Fitting a minibinder to a bacterial DNA polymerase beta domain protein

How can a small helical protein cover a hydrophobic patch bordered by both acids and bases? Burying nonpolar surface is generally favorable, but a charged group that loses its water needs another partner. This is the problem posed by the target, the DNA polymerase beta domain region of a bacterial protein. All structures and binding effects here are computed, not measured, and may be mistaken.

Target sequence: MVKKIDSRVKNTIMEYISKLKKEINVIDVYLFGSYAKGNYHNDSDIDIAVISDQFKGDCIEDRLLLMRLRRDIDLRIEPHPFRPEDFTDEDPFVKEIKEYGIRIPF

Starting 80-residue binder: MSEELKRATRRTARRHIEDPDDRNAILAAVDADDPEALAATLKVVAREERAKGNAPKLRPVVSLLLELIDQGLQVIEAMQ

Folding the sequences together gives this model.
Amino acid sequence: MVKKIDSRVKNTIMEYISKLKKEINVIDVYLFGSYAKGNYHNDSDIDIAVISDQFKGDCIEDRLLLMRLRRDIDLRIEPHPFRPEDFTDEDPFVKEIKEYGIRIPF
Amino acid sequence: MSEELKRATRRTARRHIEDPDDRNAILAAVDADDPEALAATLKVVAREERAKGNAPKLRPVVSLLLELIDQGLQVIEAMQ
């Protein structure tokens, strides 16, 4: 079954990715959480995993960069930075994102 | 920085950070109303609490603090 994303949410995500690419090397993006599951409401966070080899890891700085870049796009975006070496099935959180999330092509 | 968000952050920090030194450092940084100082404090406290095995308990506090920091940084940048 093809997972369906609300077109307005998809446009917001694509706009965010375009802005991210101006600042960092974006390797992959996943939508997860309520918007990927379809059980969201208007105030729900748009949970987005961003994979880049330019992140420092689980550093507060990586999250602050991603939060700064959402400000003029959509404040509901809840970004989650990952380095490629940390985006592995050994992390249960990553496993859930890969299994139940929606990979966003760009 | 939003007074409502600061109040929620203080409540959550008191509830979830058991080490009084880490808790008081966060509370003092929230009261200082300086987002760069708060970010620096958060980096230190997050590292200390992770070393104590408390990373899961810290997660709600970190989320609120990041929102507060980002809000404060946005105001500073708009003034420039």

In the starting model, binder L42 on helix 3 and L66 and I69 on helix 4 cover the patch formed by target I60, L64 and M67. Around it, binder K43 pairs with target E61, while binder E67, D70 and E77 meet target arginines R70 and R71. Each design is made from the incumbent, the best binder so far, and compared with it.

True or false: V62N/L73I would boost the binder's affinity for the target.

Prediction: False; affinity falls steeply. On helix 4, V62 grazes target I60 and R63, and L73 grazes target R71. The mutant has no reliable docked position. Asparagine may weaken the helix, but such light contacts do not explain the loss or single out either mutation.

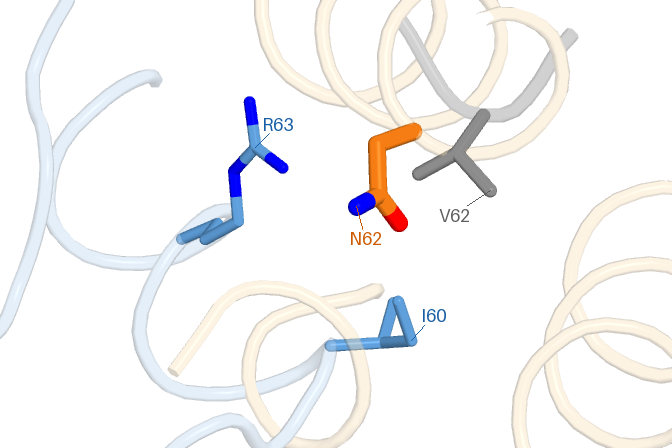
V62N beside target I60 and R63, with the old side chain gray, the new one orange and target residues blue. These views use one predicted model apiece and draw its polar contacts as dashes; the description keeps to bonds found in a majority of the models.

How does K43M/Q74V affect this binder compared with the incumbent?

Prediction: It probably underperforms by a wide margin. Methionine cannot keep the salt bridge from K43 to target E61, and valine shortens the helix 4 side chain resting on target R71. Either could be why no convincing complex emerges.

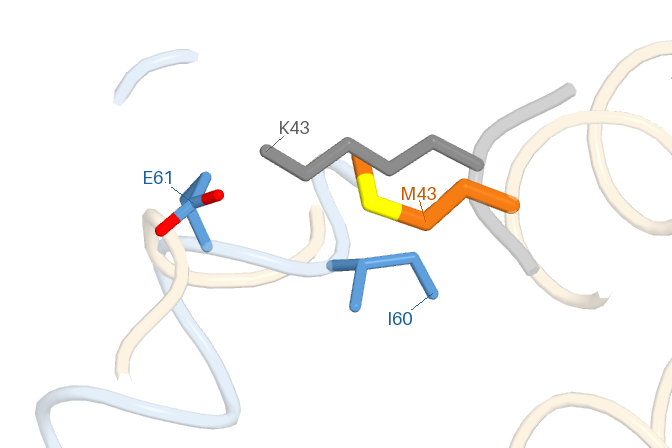
K43M with target I60 and E61.

How does E67R look for binding?

Prediction: Promising; binding improves, and this design becomes the incumbent. Binder E67 pairs with target R70 but lies near the like charge of target E78. Arginine still rests on target M67, forms salt bridges with target D45 and E78, and hydrogen-bonds to the target's L75 backbone. Binder S63 also gains a hydrogen bond to target E78, and binder D70 settles against target R71. These gains apparently outweigh the new repulsion from target R70.

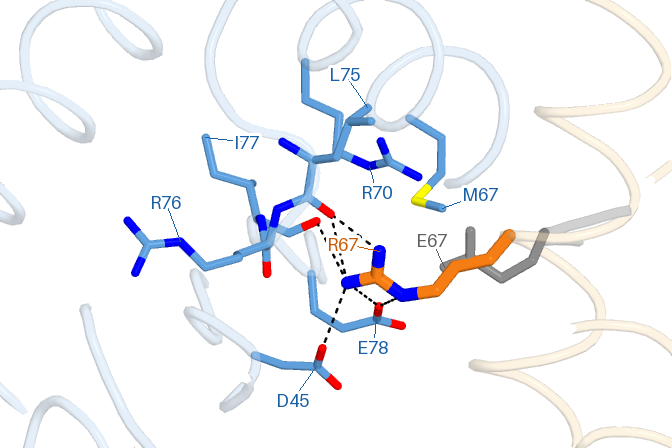
E67R among target D45, M67, R70, L75 and E78.

Is the K43N/D70L variant worth pursuing for binding?

Prediction: No, it binds far worse. In the incumbent, K43 pairs with target D58 and leans on I60, while binder D70 bridges target R70 and R71. Both mutations remove a charge, plausibly loosening both helices from the target.

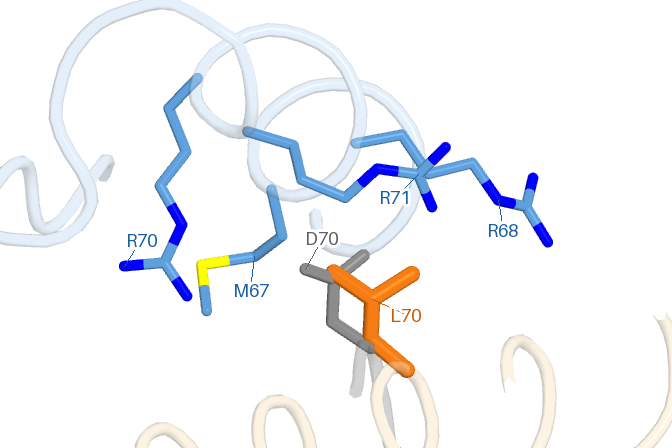
D70L near target M67, R70 and R71.

Following D70N, how does the binder compare with the incumbent?

Prediction: It binds much worse. Asparagine nearly matches aspartate in shape but cannot form salt bridges with target R70 and R71, and the binder no longer docks reliably. This single mutation suggests that the negative charge itself matters.

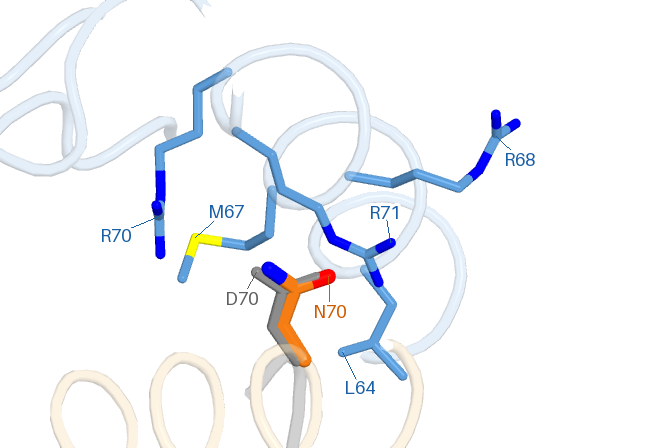
D70N with target M67, R70 and R71.

True or false: A39F/L66F would raise affinity.

Prediction: False; affinity drops sharply. A39 on helix 3 only brushes target I60 and L64, whereas L66 nestles among target I60, R63, L64 and M67. Phenylalanine is also nonpolar, so crowding by its ring is a plausible cause, at either position or both.

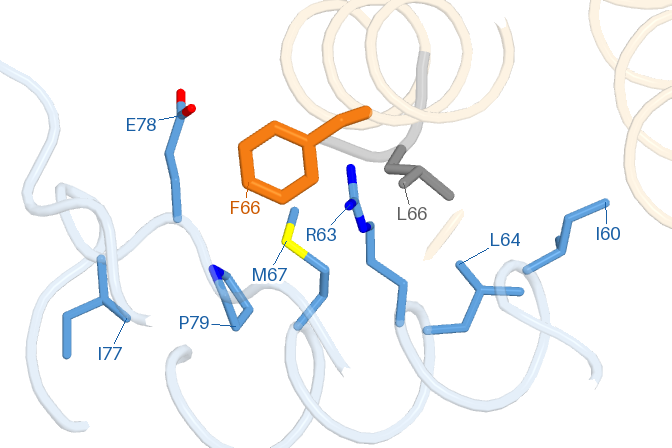
L66F among target I60, R63, L64 and M67.

How does K43L/D70W measure up against the incumbent?

Prediction: It probably falls far short. Hydrophobic side chains replace the binder's partners for target D58 and for target R70 and R71. Tryptophan can stack against arginine, but any such benefit seems unable to repay the lost salt bridges.

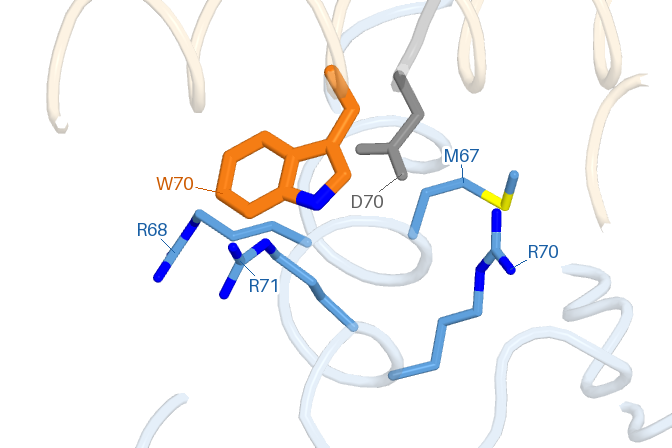
D70W beside target M67, R70 and R71.

How does R67W look for binding?

Prediction: Poor; binding deteriorates greatly. Tryptophan could in principle cover target M67, as the binder's arginine does, but it has no charge to offer target D45 and E78. Losing those pairs, perhaps along with the ring's bulk, may explain why no dependable binding mode appears.

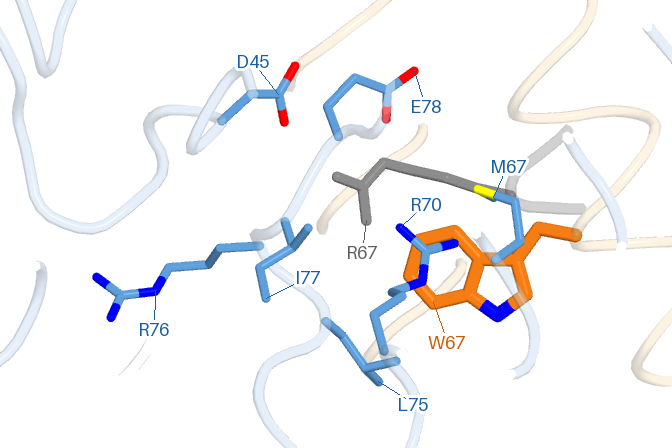
R67W with target D45, M67, L75 and E78.

Is S63K/D70Y worth pursuing?

Prediction: No, it binds far worse. Lysine replaces the helix 4 serine that hydrogen-bonds to target E78, and tyrosine removes the acid facing target R70 and R71. Given D70N, the second mutation could suffice, so the lysine's own effect is unknown.

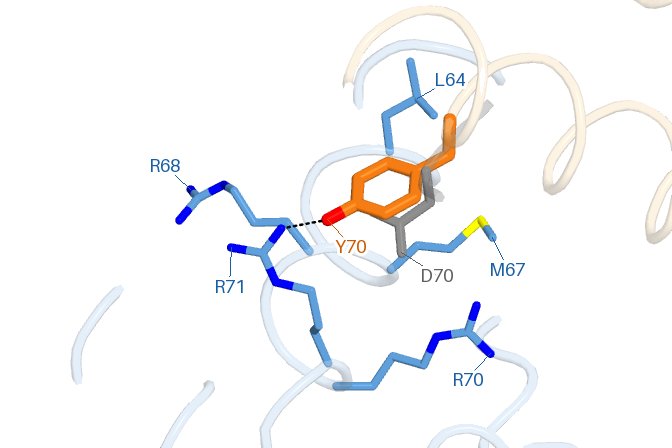
D70Y near target M67, R70 and R71.

Following L66R/D70Y, how does binding compare with the incumbent's?

Prediction: It is much weaker. The salt bridges of binder D70 are again forfeited, and a positive charge replaces the leucine at the middle of the hydrophobic patch, beside target R63. Both mutations are likely to be costly, though their shares cannot be separated.

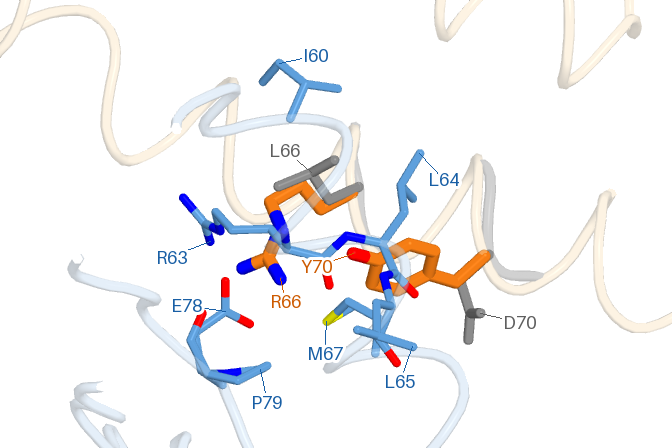
L66R/D70Y with target I60, R63, L64 and M67.

True or false: K43L alone would boost affinity.

Prediction: False; affinity goes down a long way. Leucine might mimic the lysine's nonpolar contact with target I60, but it cannot pair with target D58. Docking becomes uncertain even with binder D70 intact, which suggests that K43's charge matters in its own right.

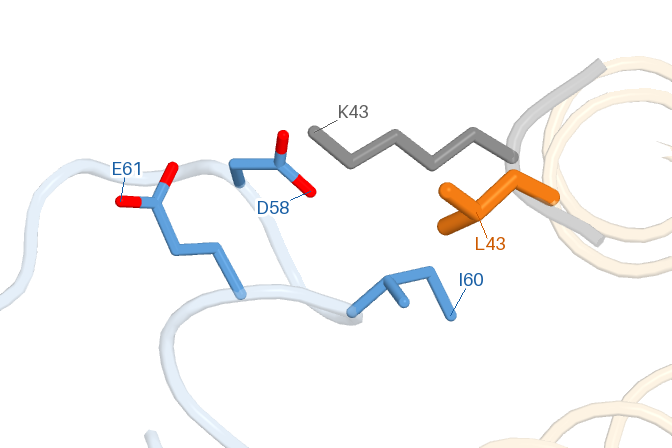
K43L beside target D58, I60 and E61.

How does V62L affect the binder relative to the incumbent?

Prediction: It probably matches it, and the incumbent stays. Leucine, like valine, only skims target I60 and R63. A backbone hydrogen bond between binder D70 and target R71 disappears, apparently at little cost.

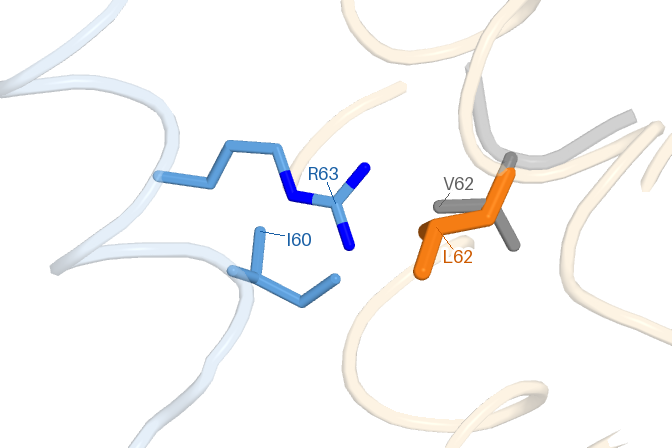
V62L near target I60 and R63.

How does S63D/Q74Y look for binding?

Prediction: Poor; binding weakens. Binder position 63 trades its hydrogen bond to target E78 for a salt bridge with target R63. Tyrosine lies against target R71 as glutamine does, and binder D70 loses its backbone hydrogen bond to that arginine. An acid near target E78 may be unwelcome, but the tyrosine could also be responsible.

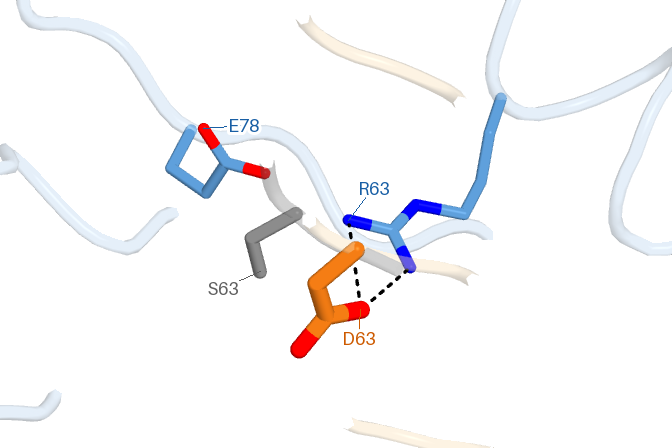
S63D with target R63 and E78.

Is L73F worth pursuing for binding?

Prediction: No, it binds worse. Phenylalanine presses against target R71, which the leucine hardly reaches. The contacts do not explain the decline, but they show that touching more of the target need not help.

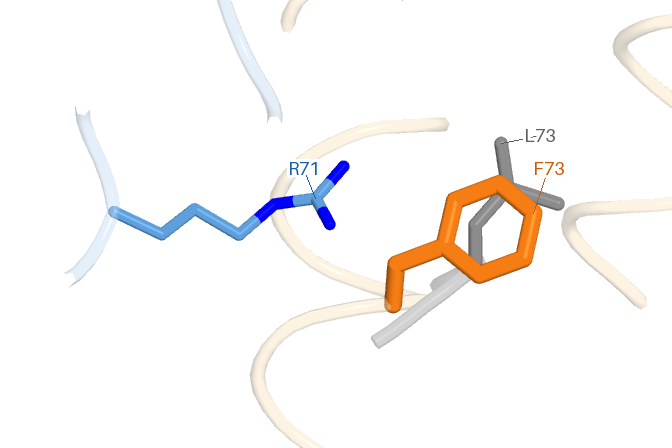
L73F beside target R71.

Following A39K/V62L, how does the binder compare with the incumbent?

Prediction: It binds better, and both mutations pass into the new incumbent. Where alanine scarcely meets the target, K39 forms a salt bridge with target E61 and lies against target L64, a good match for a charged tip on a nonpolar stem. Binder L62 remains peripheral. Since V62L alone changes little, A39K probably supplies the gain.

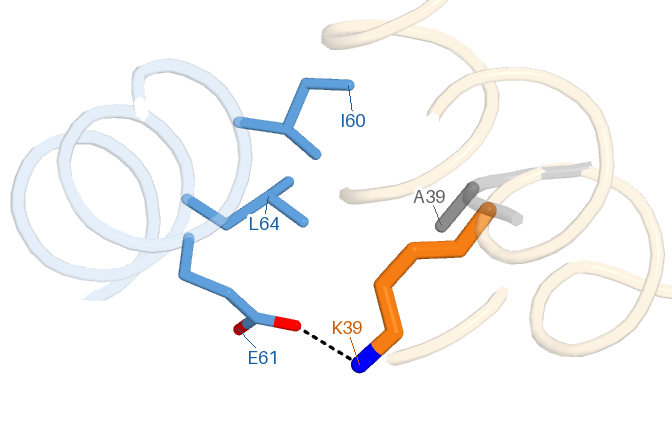
A39K with target I60, E61 and L64.

True or false: E36H/R67E would increase affinity.

Prediction: False; affinity falls heavily. E36 on helix 3 has no lasting contact with the target, so suspicion rests on R67E, which sets an acid where arginine pairs with target D45 and E78. Still, the starting binder docks with that same glutamate, so the reversal may not be the whole explanation.

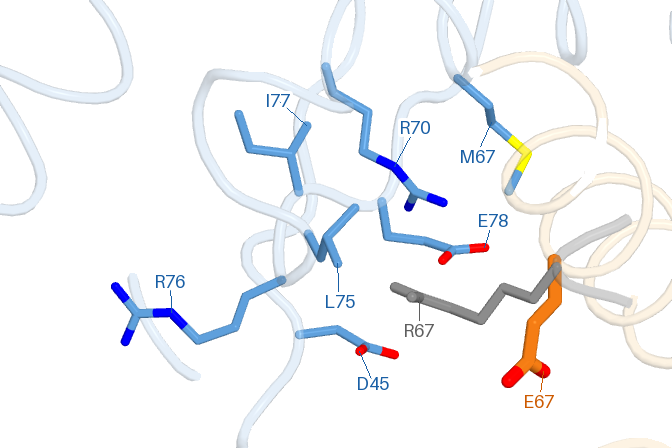
R67E among target D45, M67, R70 and E78.

How does E4R/Q71E fare against the incumbent?

Prediction: It probably performs about equally, and neither mutation is kept. Binder positions 4, on helix 1, and 71, on helix 4, make no persistent target contact before or after, which likely explains their tolerance of altered charge.

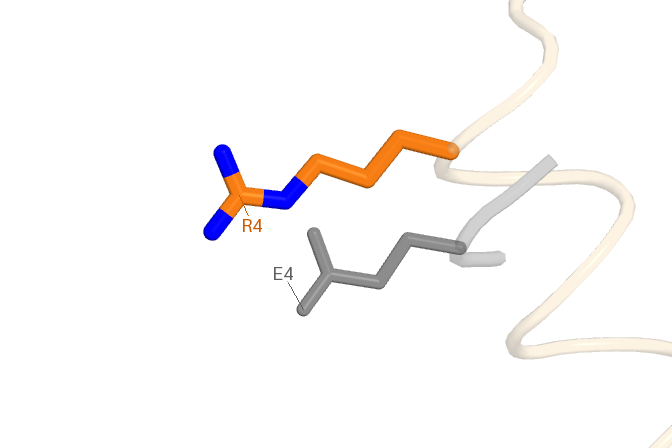
E4R on the binder, with no target residue close enough to show.

The best design overall is A39K/V62L/E67R, which is predicted to bind better than the start, with a confidently modelled interface.

Final sequence: MSEELKRATRRTARRHIEDPDDRNAILAAVDADDPEALKATLKVVAREERAKGNAPKLRPVLSLLLRLIDQGLQVIEAMQ

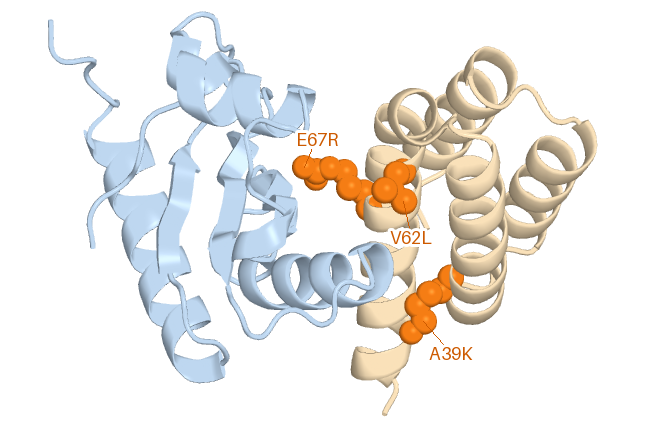
The final complex, with the target pale blue, the binder pale orange and side chains that differ from the start as orange spheres.

What does this target want from a binder? The predictions favor a nonpolar center surrounded by matched charges. Binder leucines 42, 66 and 69 cover target I60, L64 and M67. Lysines at binder positions 39 and 43 serve the acidic edge at target E61 and D58, and arginine at 67 reaches target D45 and E78, with binder S63 also bonding to E78. Aspartate at binder position 70 answers target R70 and R71, supported at R71 by binder Q74 and E77.

The predictions argue against removing the charge of binder K43, R67 or D70, even with a close mimic such as asparagine for aspartate. They also disfavor phenylalanine at 73 and, less certainly because the mutations come in pairs, rings at 39, 66 or 74 and charges at 63 or 66.